Q: The target is a DUF4913 domain-containing protein from Nocardia.

Target sequence: MTAPAAPKPHFRSVGAFVERWLLPTLAGKRAAAGGGSGRVWCPEWWRHPQVAVRLTALWLTWEAARASGTADAMSTWWLHHADPHLRVLCDADNGPMYRCTTRHHDLPPYPSEPVPPGWFDDE

Starting minibinder: SEEEEAKAFKEFAEEVYKEFEKELKKKGLEGKLSEEQLFFAFLEFAKEYLKKKGQAEGLDENELAVWAATLFTAANQ

Predicted structure:
């Protein structure tokens, strides 16, 4: 089967997508230092691995929704992709950016002892 | 036409997805991945599939990722 033409990205990278479209679109109440209601957003969001990965998924699914041509594609993108990811990412109490009310703060990885050999069938 | 192009795109997406499913079955992963895991696994598979088909010429990794994501969406609509 002959491949169709490659779709042309609207944004060349997740960085362009976030800075030029997502953040201007989101604008909303931000949590104060020390918590409270509202969202938190790290000014150096790309330094959080979970944030970078989930926002990449949002960018790619946004590009696909934009290209699809169906009337409800962007509404579906918000409800199915954007809202669930942002609920996690922007959570001021438990999210990956929760400390970053004014500037970036690294988080250590969750601890793990080595899994014993053979604990899972093939390992 | 626009309608014919969309149909051809969807048919190609379904072809790529069928080959992806064969790889999942070969690896014993059929039915074992979450939707998010399927998405990223498909992206990697589809990028390699496009490279093998000679369709990746002149495209960077971001362009390939967008193409692969669009194929995933088309195959799963």
């Amino acid at each position: 089967m002959t491949a169709p033409a490659a779709p042309k990205p609207h944004f060349r990278s997740v960085g362009a997508f976030v800075e030029r479209w997502l953040l201007p679109t989101l604008a909303g109440k931000r949590a104060a230092a020390g918590g409270g209601s509202g969202r938190v957003w790290c000014p150096e969001w790309w330094r959080h691995p979970q944030v970078a990965v989930r926002l990449t998924a949002l960018w790619l699914t946004w590009e696909a929704a934009r290209a699809s041509g169906t009337a409800d594609a962007m509404s579906t993108w918000w409800l199915h992709h954007a809202d669930p990811h942002l609920r996690v990412l922007c959570d001021a109490d438990n999210g990956p950016m929760y400390r970053c009310t004014t500037r970036h703060h690294d988080l250590p990885p969750y601890p793990s002892e080595p899994v014993p050999p053979g604990w899972f069938d093939d390992e | 036409s626009e309608e014919e192009e969309a149909k051809a795109f969807k048919e190609f997406a379904e072809e790529v997805y069928k080959e992806f499913e064969k790889e999942l079955k070969k690896k014993g992963l059929e039915g074992k991945l979450s939707e998010e895991q399927l998405f990223f696994a498909f992206l990697e598979f589809a990028k390699e599939y496009l490279k093998k088909k000679g369709q990746a010429e002149g495209l960077d990794e971001n362009e390939l990722a967008v193409w692969a994501a669009t194929l995933f969406t088309a195959a799963n609509q």

Nothing here is measured: all structures and effects on binding are a model's predictions.

What do the binder mutations Q55V, A69F and T70V do?

A: They are predicted to weaken binding greatly, so the starting sequence remains the working design. Originally, loop residue Q55 rests against target A3, while A69 and T70 in helix 3 meet target L60 and P7. The mutant cannot be placed reliably. Phenylalanine may be too large for alanine's space, though any of the three could be responsible.

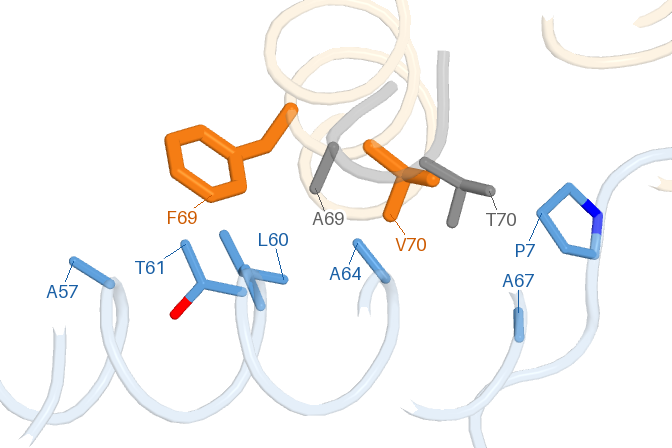
A69F and T70V near target P7, L60 and A64, with old side chains gray, new ones orange and target residues blue. Here and below, any dashes link polar atoms that lie close in one sampled model; a bond that most other predictions lack is treated as absent in the text.

Q: What about N62D, V66A and W67F?

A: Predicted affinity is far lower, and the set is dropped. In helix 3, N62 hydrogen-bonds to the backbone of target R12, V66 nestles against target P9, W59 and E63, and W67 covers target A6 and P7. No dependable pose emerges afterward, perhaps because aspartate cannot donate a hydrogen bond as asparagine does, while the other mutations remove nonpolar surface.

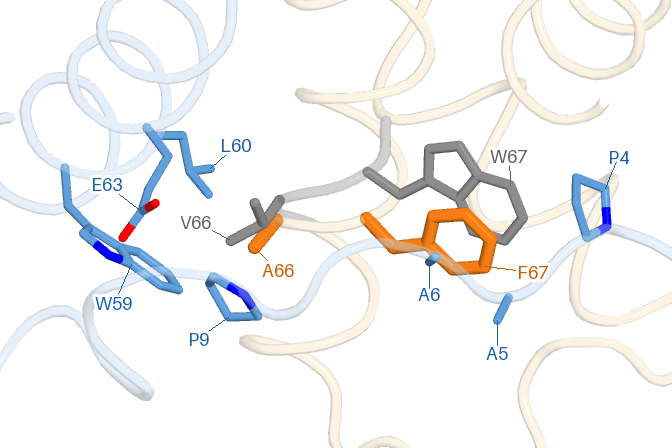
V66A and W67F beside target A6, P9, W59 and E63.

Q: And W67F paired with T73A?

A: This pair is predicted to be helpful and gives the new working design. F67 keeps tryptophan's contacts with target A6 and P7, A73 grazes target A64 as threonine did, and binder loop residue L59 now reaches target A6. The smaller ring seems sufficient, which points to N62D or V66A in the previous loss, but neither mutation here can take sole credit.

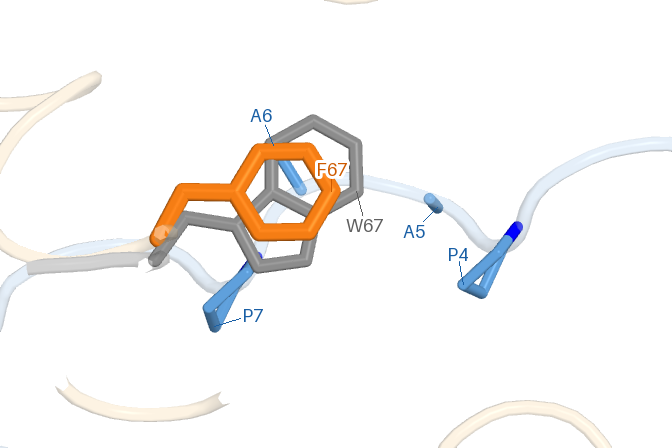
W67F alongside target P4, A5, A6 and P7.

Q: How do L38Y and V66A fare?

A: They are predicted to weaken binding and are not kept. Position 38 in helix 2 makes no lasting target contact either way. A66 still meets target P9 and W59 but loses target E63. Binder D60 and N62 also lose their salt bridge and hydrogen bond to target R12. New contacts from binder L43, A73 and Q77 apparently do not compensate, suggesting that valine helps seat helix 3.

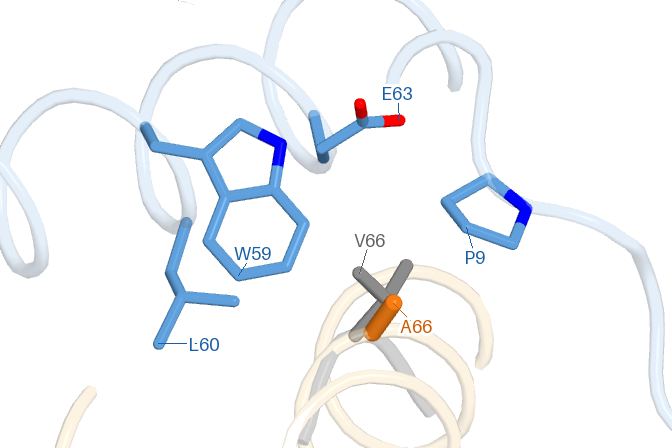
V66A among target P9, W59, L60 and E63.

Q: What happens with E35W, F67P and A69L?

A: Predicted affinity falls sharply, so the working design stands. There, E35 in helix 2 only brushes target H80, F67 lies on target A6 and P7, and A69 faces target L60. The mutant's placement is uncertain. Proline removes the aromatic ring and probably disrupts helix 3, while leucine may crowd the target.

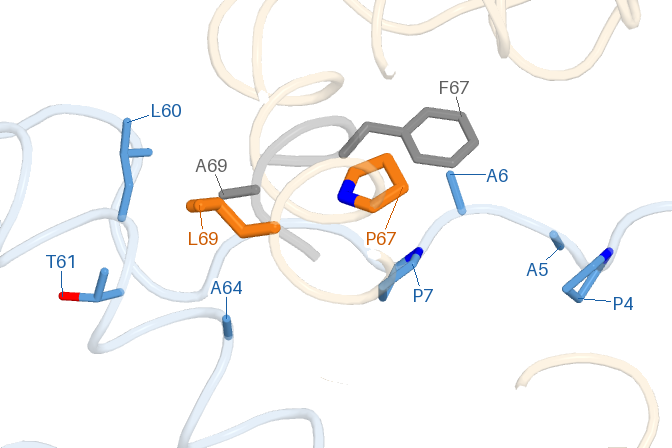
F67P and A69L with target A6, P7 and L60.

Q: What is the effect of F12L and E63N?

A: The pair is predicted to be harmful and is set aside. F12 in helix 1 spans target A3 and P4, whereas leucine reaches only P4, which binder A8 now also touches. In helix 3, N63 stays against target P9 but has no charge to pair with target R12, and binder D60 loses its bridge too. Reduced packing, lost charge pairing or both could explain the decline.

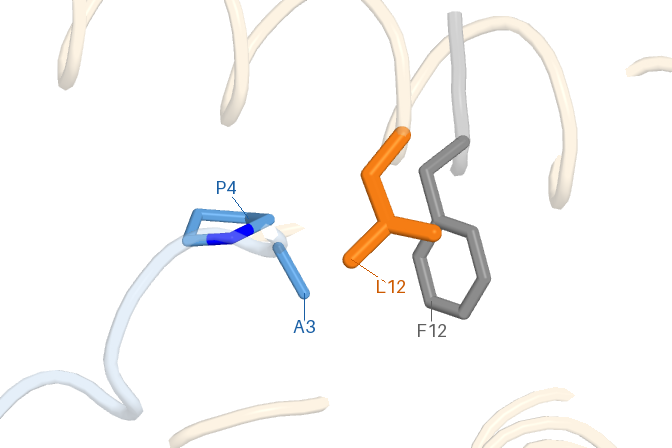
F12L next to target A3 and P4.

Q: How about E11Q, E36K and E63D?

A: Binding is predicted to weaken greatly, and none is retained. Q11 in helix 1 sits more firmly on target M1, but K36 in helix 2 loses a faint contact with target H85. D63 keeps its charge yet gives up the salt bridge to target R12 and most of its contact with target P9. Its shorter reach may matter, as may the charge reversal at 36.

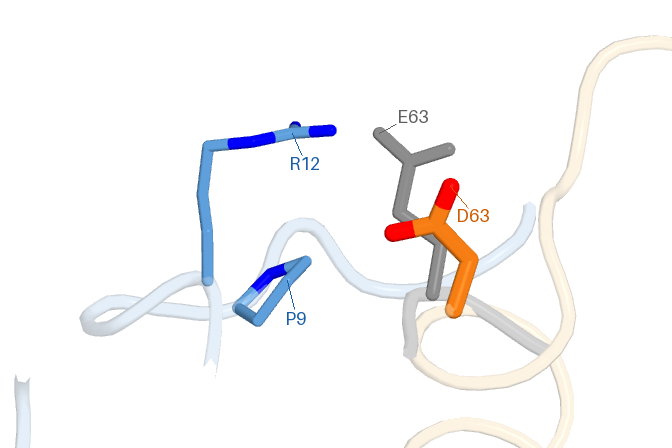
E63D with target P9 and R12.

Q: What do E36V and L43M do?

A: Predicted affinity is lower, leaving the working design in place. Both sit in helix 2. Valine loses glutamate's light touch on target H85, and methionine skims target L60 just as leucine does. These small contact changes do not really explain the result.

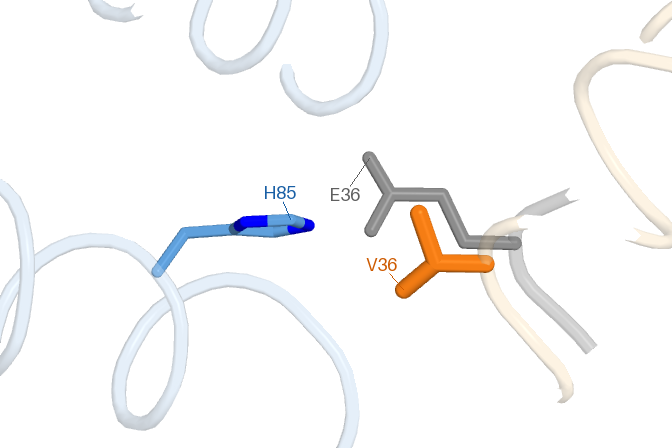
E36V near target H85.

Q: And F12Q, F39N and L43V together?

A: They are predicted to be very harmful and are discarded. In the working design, F12 covers target A3 and P4, while in helix 2 F39 presses on target L60 and T61 and L43 grazes that same leucine. The mutant has no trustworthy pose. Replacing aromatic rings with polar amides plausibly strips hydrophobic packing from two separate patches.

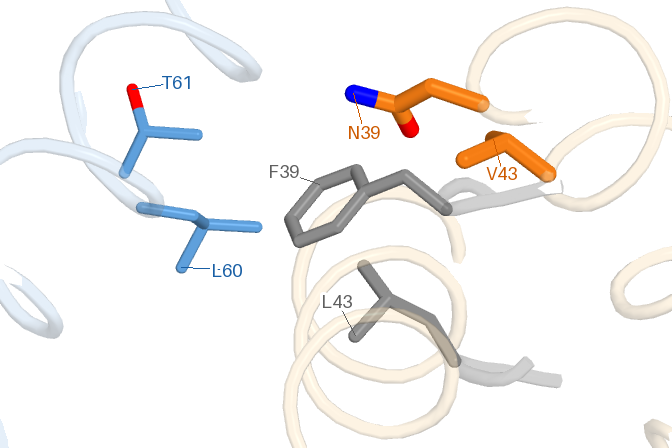
F39N and L43V beside target L60 and T61.

Q: What comes of E36Y, A65L and A69W?

A: This design has far lower predicted affinity and is not adopted. Beforehand, E36 hardly reaches target H85, but A65 and A69, a turn apart on helix 3, both fit against target L60. The new contacts cannot be assigned with confidence. The alanines probably allow a close approach that bulky replacements would block.

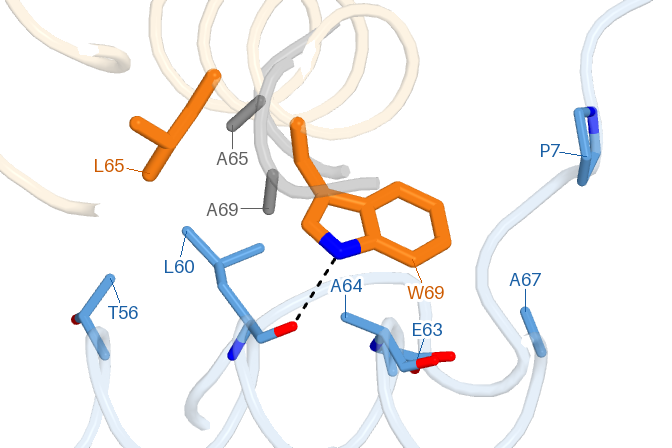
A65L and A69W around target T56, L60, E63 and A64.

Q: What about F12S, L43Q and V66D?

A: The combination is predicted to weaken binding severely, with no reliable pose, so it is dropped. Each mutation makes a hydrophobic position polar: F12 on target A3 and P4, L43 at the edge of target L60, and V66 against target P9, W59 and E63. Aspartate may be especially costly, since it would bury a negative charge beside the target's glutamate.

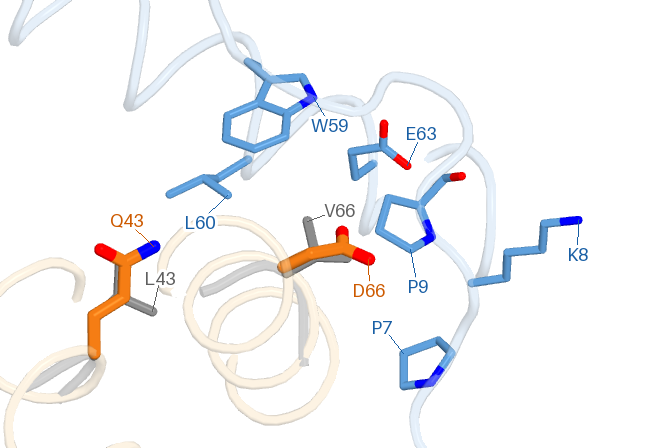
V66D and L43Q laid onto the earlier design's pose, near target P9, W59, L60 and E63.

Q: How does the design with E48K, Q55D and T70H fare?

A: Its predicted affinity is higher, and it becomes the working design. H70 keeps threonine's contact with target P7 and extends to target A67. D55 still rests on target A3, and position 48 in helix 2 has no steady contact before or after. Binder E36, F40 and L43 gain packing on target H81, T61 and L60 respectively, while binder D60 loses its bridge to target R12 and binder E63 leaves target P9. Broader packing may outweigh those losses, though no mutation is isolated.

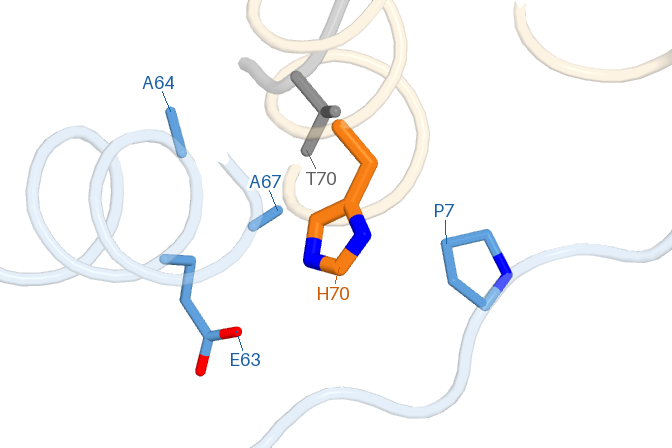
T70H with target P7, E63, A64 and A67.

Q: What follows from F12K, A65K and A73V?

A: They are predicted to be strongly harmful and are not carried forward. In the working design, F12 lies across target M1, A3 and P4, A65 meets target L60, and A73 now tucks against target A64, A67 and S68. The mutant finds no convincing placement. Lysine likely suits neither nonpolar patch, and valine may be too wide at 73.

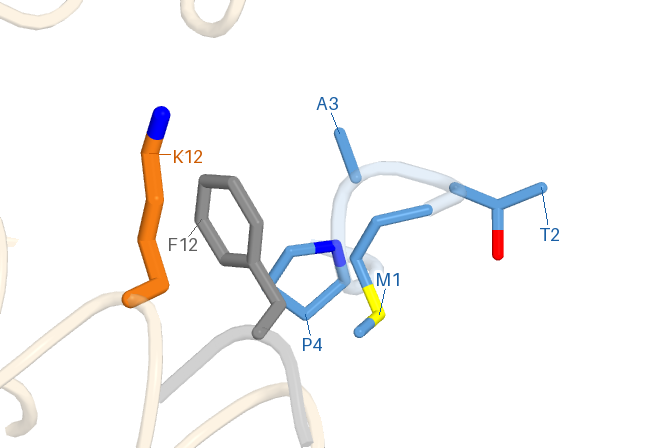
F12K beside target M1, T2, A3 and P4.

Q: And F9L, F40A and A68I?

A: These are predicted to strengthen binding, and all three enter the working design. F9 in helix 1 contacts target P4 and P7, whereas leucine only brushes P4. In helix 2, F40A gives up target A57 and T61, and position 68 in helix 3 has no stable target contact either way. Binder E63, F67 and A69 gain packing on target P9, P4 and L60 respectively, as binder E36, F39 and L43 lose some of theirs. Helix 3 may settle better at the expense of helix 2, but the mutated residues' own contacts do not explain the gain.

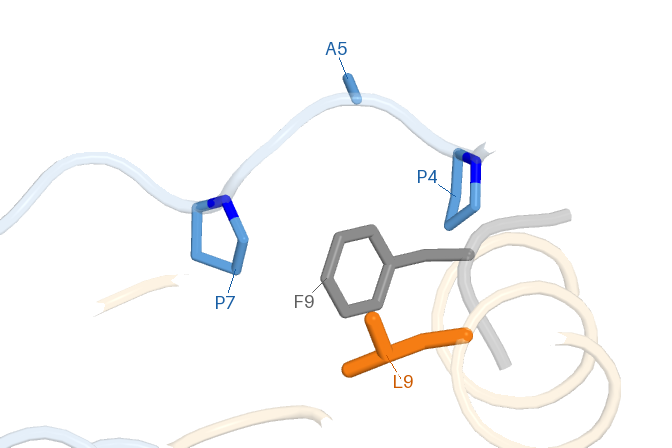
F9L near target P4, A5 and P7.

Q: What do A8M, F12I and E36Y do?

A: Predicted affinity is much lower, so the working design is unchanged. In it, A8 in helix 1 and E36 only skim target P4 and H85 respectively, while F12 covers target M1, A3 and P4. The mutant's pose is unresolved. Branched isoleucine may be a poor substitute for the flat ring, and methionine could crowd the same patch.

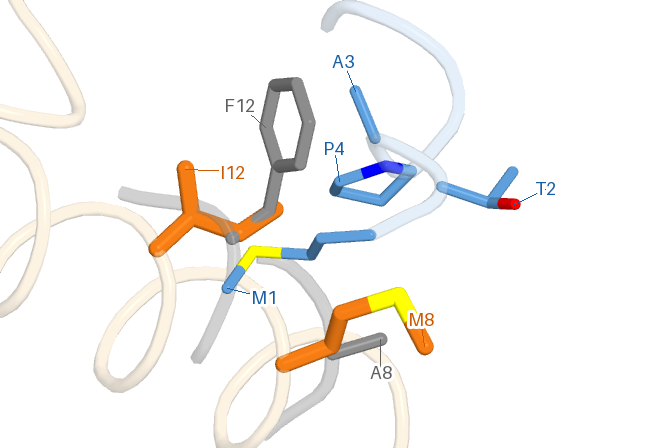
F12I and A8M alongside target M1, A3 and P4.

Q: What about N62V with A69F?

A: The pair is predicted to weaken binding greatly and is rejected. N62 touches target W59 and hydrogen-bonds to the backbone of target R12, a bond valine's side chain cannot make. A69F again puts bulk where alanine meets target L60. Either could account for the loss, and there is no reliable mutant pose to separate them.

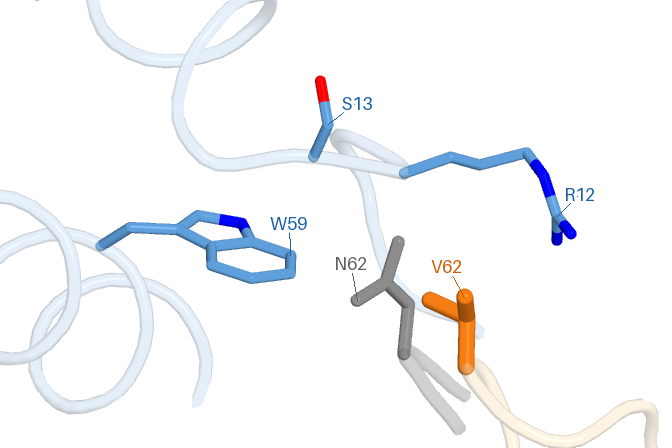
N62V with target R12, S13 and W59.

Q: Which design is best overall?

A: It is the one combining W67F, T73A, E48K, Q55D, T70H, F9L, F40A and A68I. Its predicted affinity is far higher than the starting binder's, and its interface is modelled with confidence.

Its sequence: SEEEEAKALKEFAEEVYKEFEKELKKKGLEGKLSEEQLFAAFLEFAKKYLKKKGDAEGLDENELAVFIAHLFAAANQ

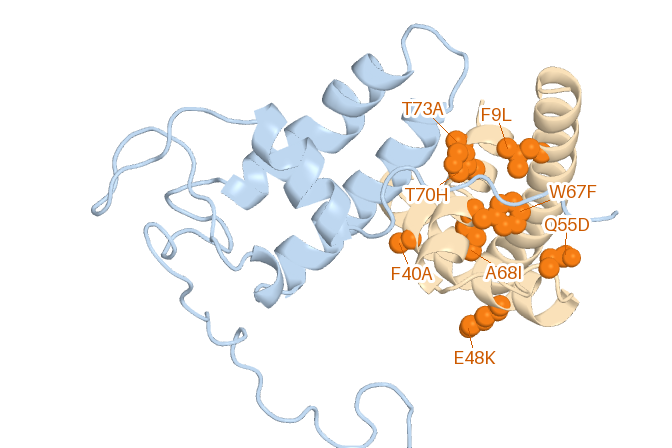
The whole final complex, with the target pale blue, the binder pale orange and side chains that differ from the start as orange spheres.

Q: What does this target want from a binder?

A: The predictions favor nonpolar cover for the target's proline-rich N-terminal stretch. Binder F12 lies over target M1, A3 and P4, binder F67 over target P4, A6 and P7, and binder H70 against target P7. Around target W59, L60 and T61, they favor a close fit from the binder's aromatic F39, compact hydrophobic V66 and small A65 and A69.

Among the binder's polar residues, they favor N62 for its hydrogen bond to the backbone of target R12, and glutamate at 63 beside target P9, although the best design does without salt bridges to target R12.

Because mutations come in groups, these preferences are inferences. With that caution, the predictions argue against replacing binder F12, adding bulk at 65 or 69, shrinking or charging 66, making hydrophobic contact positions polar, and putting proline in helix 3.